Interviewer: The starting design is an antibody Fv against a DNA-binding protein from Enterobacterales.

Target: MNIKERMTRKEAAAYIGVSPATMATWACTGLVTIPYYRAGAKKVIYMKSDLDAYIDSTRTLQAPPRNMKKKVN

Starting design: VH: QVQLVQSGAEVKKPGASVKVSCKASGYTFLNYYIEWVRQAPRQGLEWMGEIYPLNGKTRLNQKFKDRVTMTRDTSTSTVYMELSSLRSEDTAVYYCARTEGEDDDTYWGQGTLVTVSS VL: DIVMTQTPLSLSVTPGQPASISCRSSQSLDNEFGYTFLYWYLHKPGQPPQLLIYEVSNRASGVPDRFSGSGSGTDFTLKISRVEAEDVGVYYCMQENFTSDTFGGGTKVEIK

Structure prediction before any mutation:
Amino acid sequence: MNIKERMTRKEAAAYIGVSPATMATWACTGLVTIPYYRAGAKKVIYMKSDLDAYIDSTRTLQAPPRNMKKKVN
Amino acid sequence: QVQLVQSGAEVKKPGASVKVSCKASGYTFLNYYIEWVRQAPRQGLEWMGEIYPLNGKTRLNQKFKDRVTMTRDTSTSTVYMELSSLRSEDTAVYYCARTEGEDDDTYWGQGTLVTVSS
Amino acid sequence: DIVMTQTPLSLSVTPGQPASISCRSSQSLDNEFGYTFLYWYLHKPGQPPQLLIYEVSNRASGVPDRFSGSGSGTDFTLKISRVEAEDVGVYYCMQENFTSDTFGGGTKVEIK
């Protein structure tokens, strides 16, 4: 259990299963908001707890099946 | 295939200005800093500054702060570095680079020779 | 501003022998997150600079394992276990912080 608590964007991307380019786009556009710290003018660090929160936010319970509608035709 | 393609060589007189372009392709231009690095003959590498294309903000080496301007054109995915009040010691090869992003992914332009002579 | 000091200024190395290059910073490069943004570049004649090592000790993609980096705080080292003809060029350390990026003065490596 040697998962890093503090991760660069590359490491964070690997951890949550996306490309680093995807994470850069999310940070740029705000499409997905995962908190990070600036560790330099161009460097960011993600925390494992925030990445875990993102993963948890994607968790979905299967919805009950809808009743089938009668076909027209 | 990330590419940075720079404008051609320039010959200038002392006191003039030069504007070097760097056109980016193969990646999302807005997401990554572009920095400028130069090397004068028989000298080491010297960082001049950087620009973030999304918002146009810059960090500049204090040595050049009063003489260098960095801009970008998001519609053409191009950054520019302009150095004014040229001196003979500004003769150098000027590089643009994308060194931020994935830690082992760096991309450099081919370099632009600027010669300042009377 | 952080000053990066490299020694030696030049090396003349017999092929197949090791080489070691030192880089010292005027202040610690360690940060509170456990990362040190210290890099090594090789600048070969007629080519743009090439990244060799990122974050002190990580080899960039395609860089042979004869290159290794180490260090912490203010003292950093690049080692080449067996110098080859293709390793000729000028080696630079570089640091990145909130204020500026700073290169070392360079170390020229030649084959004798």

How does it sit?

Designer: All structures and outcomes here are computed predictions, not laboratory measurements. H: and L: mark the binder's heavy and light chains, target residues have no prefix, and numbering is sequential along each chain.

The binder gathers around the target loop spanning Y37 to I45. L:F33, L:Y35 and L:F37 lay aromatic rings along it, and L:F98 covers R38, A39 and G40. K42 rests against H:Y33 and forms salt bridges with H:E50 and L:D101. The heavy chain also reaches helical residues, including P20, T25 and C28. This design is our reference until a better one replaces it.

Interviewer: Round one combines L:Y39→Q, L:E55→W and L:N97→H. What happens?

Designer: The set is predicted to be very damaging. L:Y39 originally hydrogen-bonds to K43, L:N97 pairs backbones with A41, and L:E55 grazes T8. The variant cannot be placed reliably, so its contacts are unknown, and no single change can be blamed.

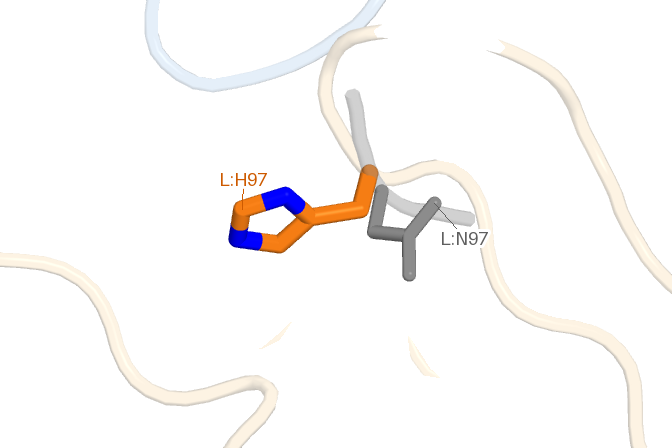
L:N97→H, with old side chain gray and new orange; target residues, blue in close-ups, are too distant to appear here. These views use one predicted model apiece and draw its polar contacts as dashes; the discussion ignores those that don't recur across predictions.

Interviewer: What about L:F98→L alone?

Designer: That is expected to be a weaker binder. Its placement is uncertain, but branched leucine may cover R38 through G40 less well than a flat ring.

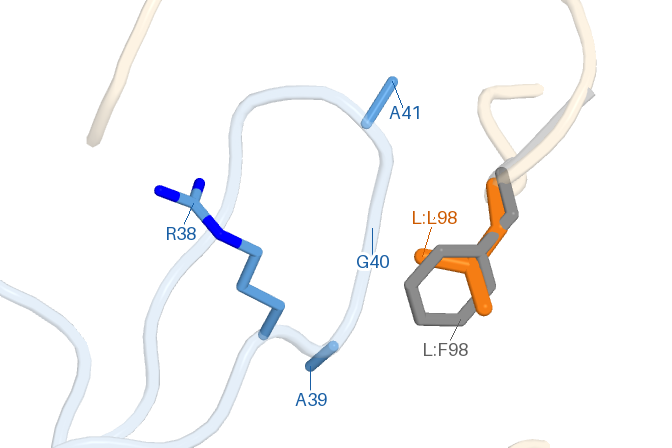
L:F98→L beside target R38 through A41.

Interviewer: And L:F98→R?

Designer: It is predicted to be harmful. There is no dependable pose, though a positive charge beside R38 is plausibly unwelcome.

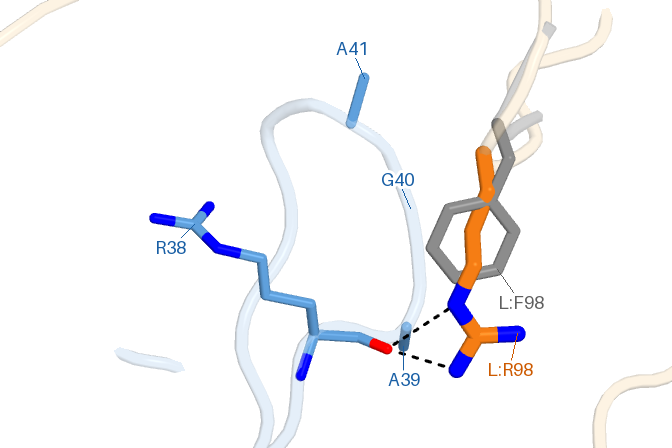
L:F98→R with target R38 through A41.

Interviewer: Round four brings H:Y32→R, L:Y39→R and L:F98→L.

Designer: Together they are predicted to be deleterious. Arginines replace tyrosines that brush A21 and bond to K43, and the new contacts are unresolved. The leucine is already unfavorable alone, so the arginines' share is unclear.

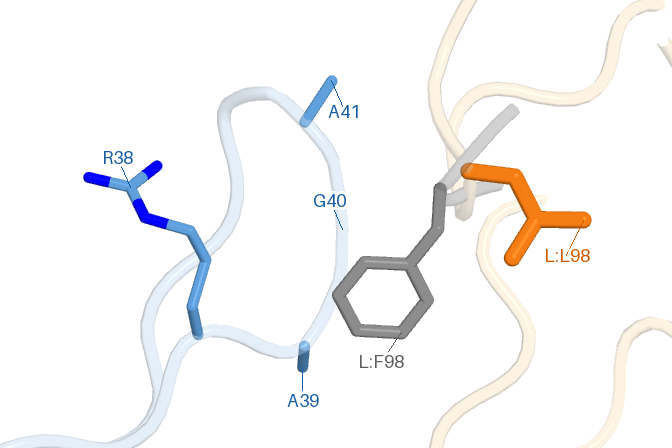
L:F98→L near target R38 through A41.

Interviewer: How do L:N31→Y and L:F98→S fare?

Designer: The pair is inferior by the score. L:N31 initially only skims A39, while serine removes most of the side chain covering R38 through G40. That loss is a likely cause, but no trustworthy pose confirms it.

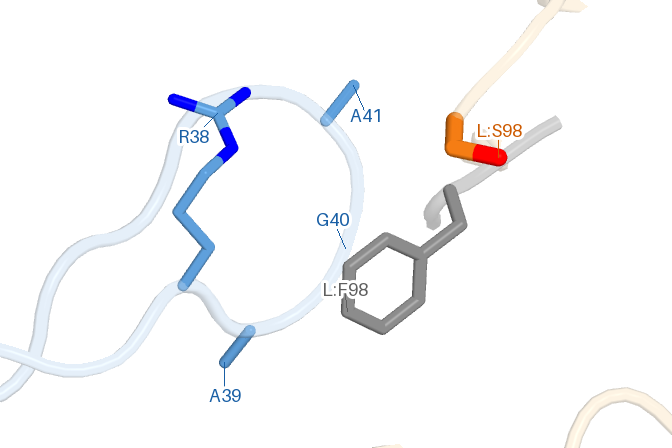
L:F98→S alongside target R38 through A41.

Interviewer: What does H:E100→N do?

Designer: It is predicted to be neutral, so the reference stays. Glutamate lies against K42, whereas asparagine lightly meets P20 and A21. The H:G101 backbone gains a hydrogen bond to K43 and H:E102 reaches R9, without net benefit.

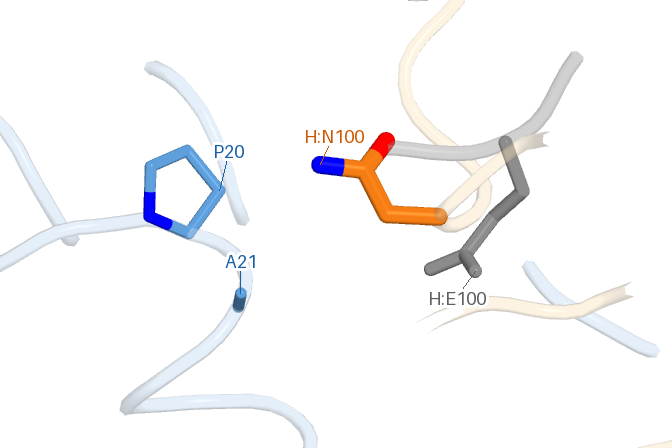
H:E100→N near target P20 and A21, with the old binder overlaid on the new pose.

Interviewer: Next come H:E100→D, L:Y35→R and L:Y54→F.

Designer: These are predicted to be tolerated, but are not kept. L:R35 trades tyrosine's hydrogen bonds to K4, E11 and the R6 backbone for one to the V44 backbone. H:D100 loses K42, and L:F54 loses a faint contact with K10. K43 gains bonds to H:G101 and L:E96, while L:N97 loses its bond to A41. Gains and losses may cancel.

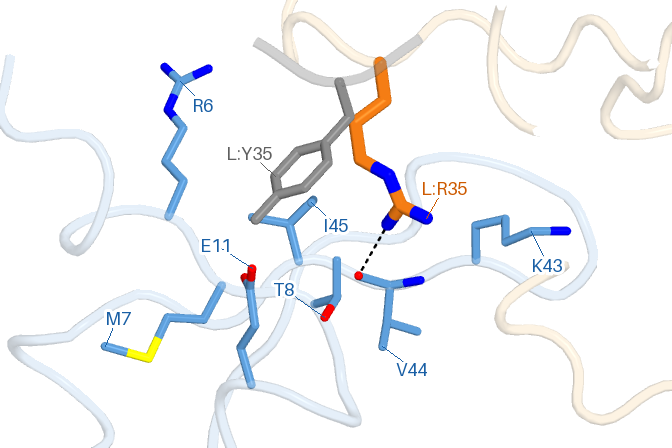
L:Y35→R among target R6, T8, E11, K43, V44 and I45.

Interviewer: And H:E102→V with L:F98→H?

Designer: Binding is expected to weaken. The original residues contact P20 and R38 through G40, respectively, and their replacements cannot be located with confidence. Polar histidine may be a poor substitute for phenylalanine, though valine could also contribute.

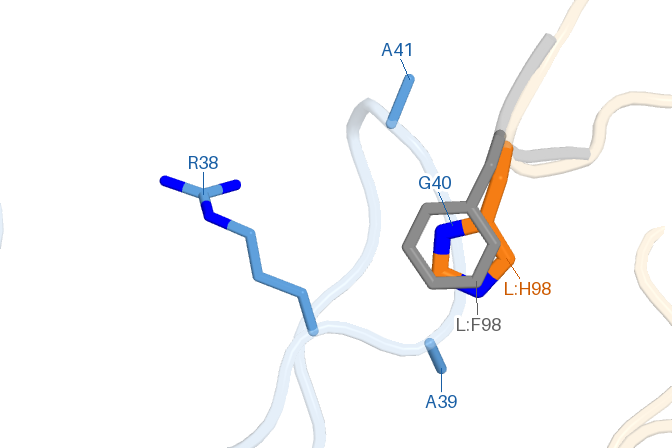
L:F98→H beside target R38 through A41.

Interviewer: Round nine has H:Y33→W, H:R59→Y and L:D101→E.

Designer: This is predicted to be highly deleterious. All three original residues surround K42: H:Y33 against it, L:D101 in a salt bridge, and H:R59 nearby on A41, despite its like charge. Larger groups may crowd the lysine, but the resulting geometry is uncertain.

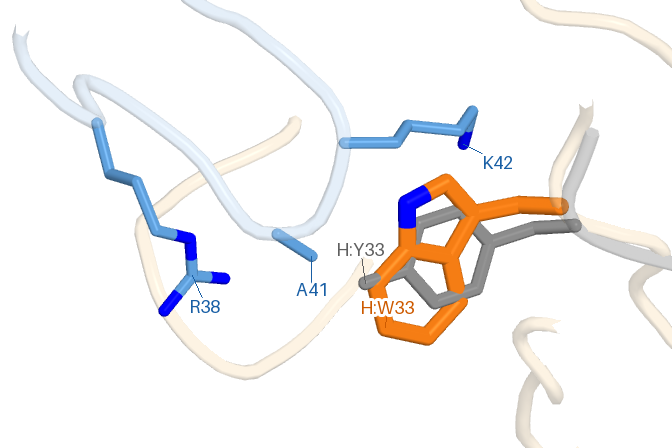
H:Y33→W with target R38, A41 and K42.

Interviewer: What about H:N31→D, H:E100→S and L:F98→M?

Designer: They are predicted to be beneficial, and this becomes the reference. H:D31 gives up a hydrogen bond to T25 and just brushes A21, while H:S100 only grazes K42. Flexible, nonpolar L:M98 still covers R38 and G40.

The binder shifts: H:L54 meets A24, H:N55 meets C28, and the H:G101 backbone bonds to K43. It loses H:E50's packing against K42, H:E102's against P20, and L:E32's bond to R6. No one change can take the credit.

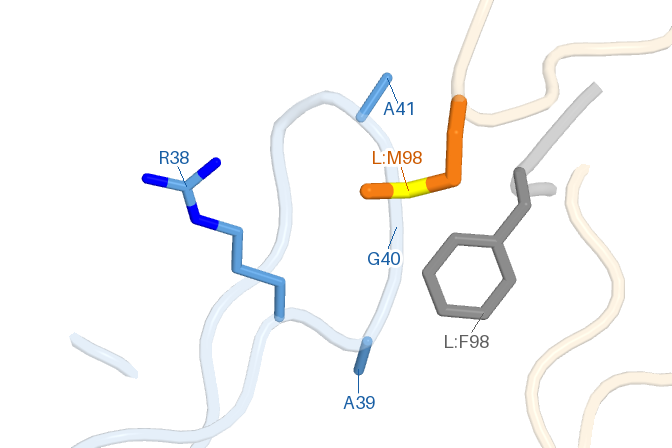
L:F98→M beside target R38 through A41.

Interviewer: From there, H:N55→D, H:S100→E and L:M98→L?

Designer: That design is far inferior by the score. H:D55 stays against C28, but L:L98 retains only G40, losing R38. H:E100 finds no lasting partner, and the H:G101 bond to K43 disappears. That bond appears with asparagine, aspartate or serine at H:100, so shorter side chains may permit it.

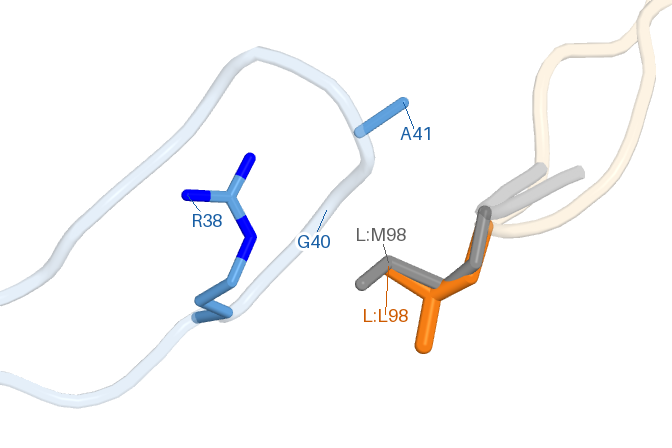
L:M98→L with target R38, G40 and A41.

Interviewer: How does H:D104→Y fare?

Designer: It is predicted to be advantageous and is carried forward. The aspartate, paired with K10 in the starting design, has no stable contact in the reference. Tyrosine hydrogen-bonds to K43, probably thanks to its longer reach.

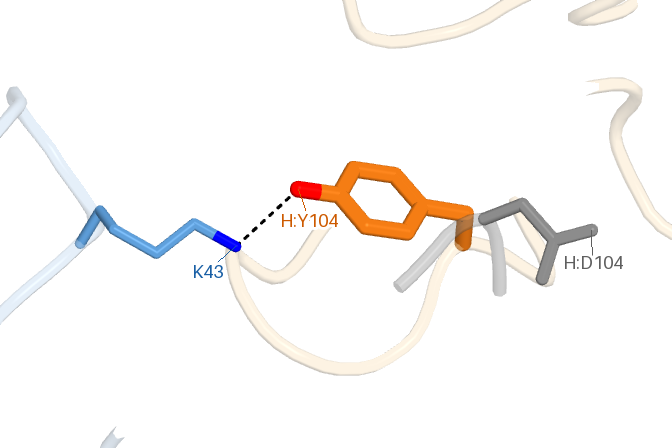
H:D104→Y with target K43.

Interviewer: And H:P53→L?

Designer: It is predicted to be harmless, but is not adopted. Neither residue holds a target contact, although H:D31 now settles against A24.

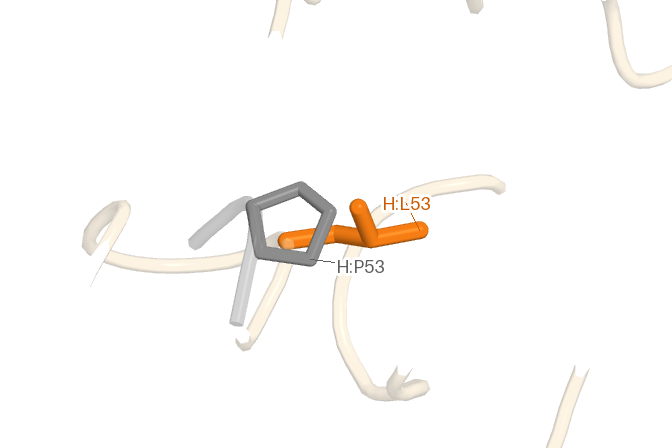
H:P53→L, with no target residue near enough to draw.

Interviewer: Round fourteen combines H:T99→S, L:N97→S and L:M98→F.

Designer: The prediction is neutral, leaving the reference unchanged. The serines keep their predecessors' glancing contacts with K42 and A41, respectively. Phenylalanine covers R38 and G40 as methionine does, suggesting either suits this spot.

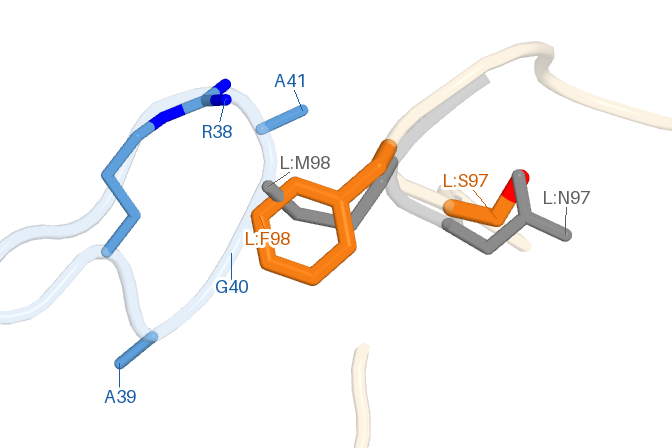
L:M98→F and L:N97→S near target R38 through A41.

Interviewer: What does H:L30→D do?

Designer: It comes out level by the score and is set aside. Neither side chain engages the target consistently, which may explain the indifference.

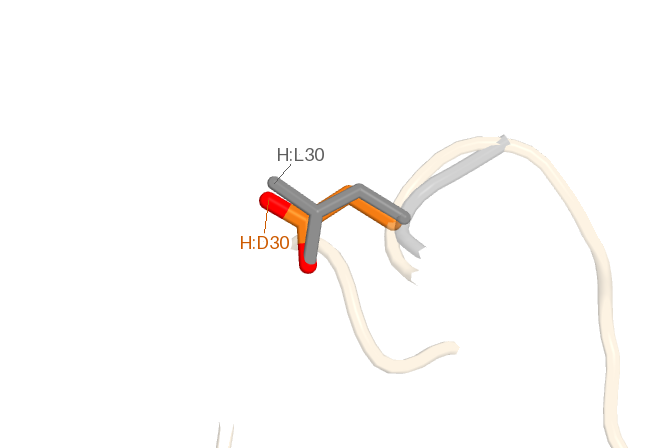
H:L30→D, with no target residue in drawing range.

Interviewer: And L:N97→S by itself?

Designer: That is predicted to be tolerated, with the reference staying put. Both small polar residues merely skim A41.

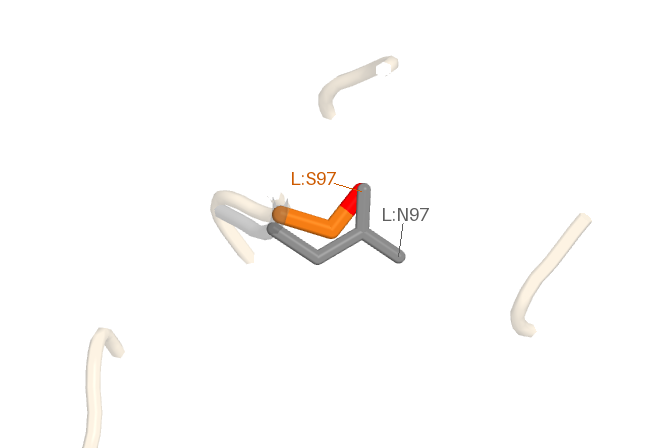
L:N97→S, with no target residue close enough to show.

Interviewer: What about H:L30→D with H:P53→L?

Designer: The pair is predicted to be helpful and joins the reference, although each is neutral alone. H:D30 grazes A21, H:L53 has no persistent contact, and H:D31 rests on A24, while H:Y104 loses its bond to K43. These contacts do not explain the gain; the neighboring binder loops may adjust together.

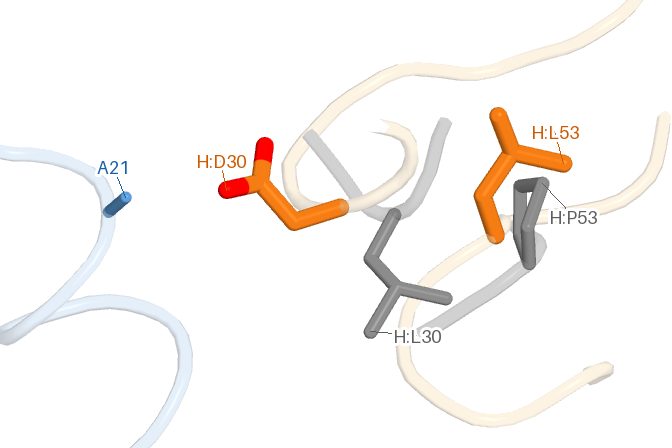
H:L30→D and H:P53→L with target A21.

Interviewer: And H:D31→N?

Designer: It is predicted to be neutral, so aspartate stays. Asparagine keeps A24 and adds A21, L:F33 gains R38, and H:E102 loses its bond to the R9 backbone. The charge at H:31 seems dispensable.

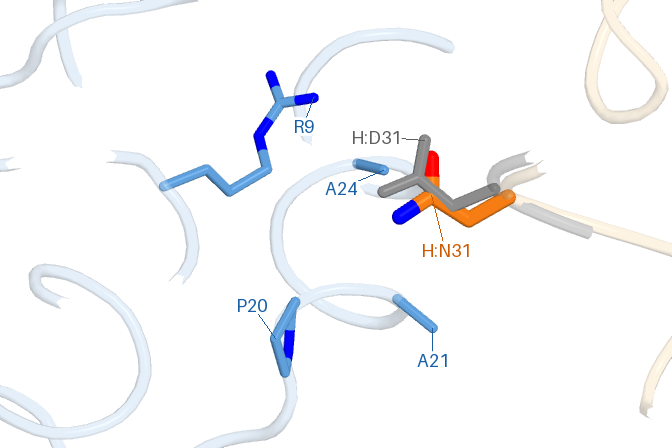
H:D31→N with target R9, P20, A21 and A24.

Interviewer: Which design is best overall?

Designer: The one from round seventeen, carrying H:L30→D, H:N31→D, H:P53→L, H:E100→S, H:D104→Y and L:F98→M. It is expected to be a far stronger binder than the start, and its interface is modelled with confidence.

Final design: VH: QVQLVQSGAEVKKPGASVKVSCKASGYTFDDYYIEWVRQAPRQGLEWMGEIYLLNGKTRLNQKFKDRVTMTRDTSTSTVYMELSSLRSEDTAVYYCARTSGEDYDTYWGQGTLVTVSS VL: DIVMTQTPLSLSVTPGQPASISCRSSQSLDNEFGYTFLYWYLHKPGQPPQLLIYEVSNRASGVPDRFSGSGSGTDFTLKISRVEAEDVGVYYCMQENMTSDTFGGGTKVEIK

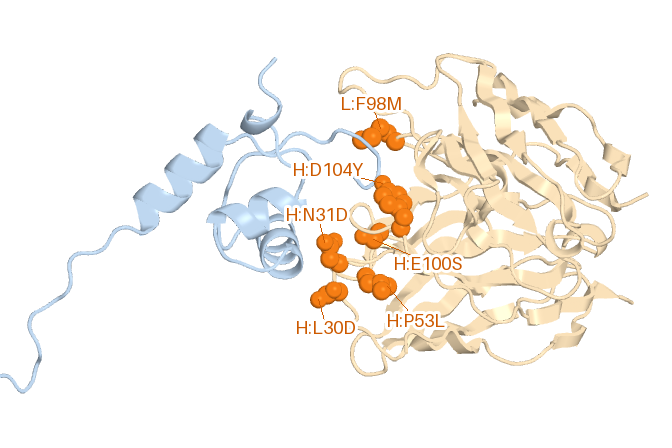
The whole final complex, target pale blue and binder pale orange, with side chains that differ from the start as orange spheres.

Interviewer: So what does this target want from a binder?

Designer: The predictions favor acidic partners for K42, here H:E35, H:E50 and L:E96, with H:Y33 alongside. Aromatic L:F33, L:Y35 and L:F37 cover the surrounding loop, and L:N31 bonds to the A39 backbone. At L:98 they favor methionine or phenylalanine across R38 and G40.

A short side chain at H:100 accompanies the H:G101 bond to K43, though that bond alone does not ensure a gain. Tyrosine is favored over aspartate at H:104, even if its own bond does not persist. On the helices, H:Y52, H:L54 and H:N55 cover C28, H:D31 meets A24, and H:E102 bonds to the backbone of R9 and K10.

The predictions argue against leucine or arginine at L:98. From combined changes only, they also caution against serine or histidine there, replacing L:Y39, and rebuilding the K42 site with bulkier residues.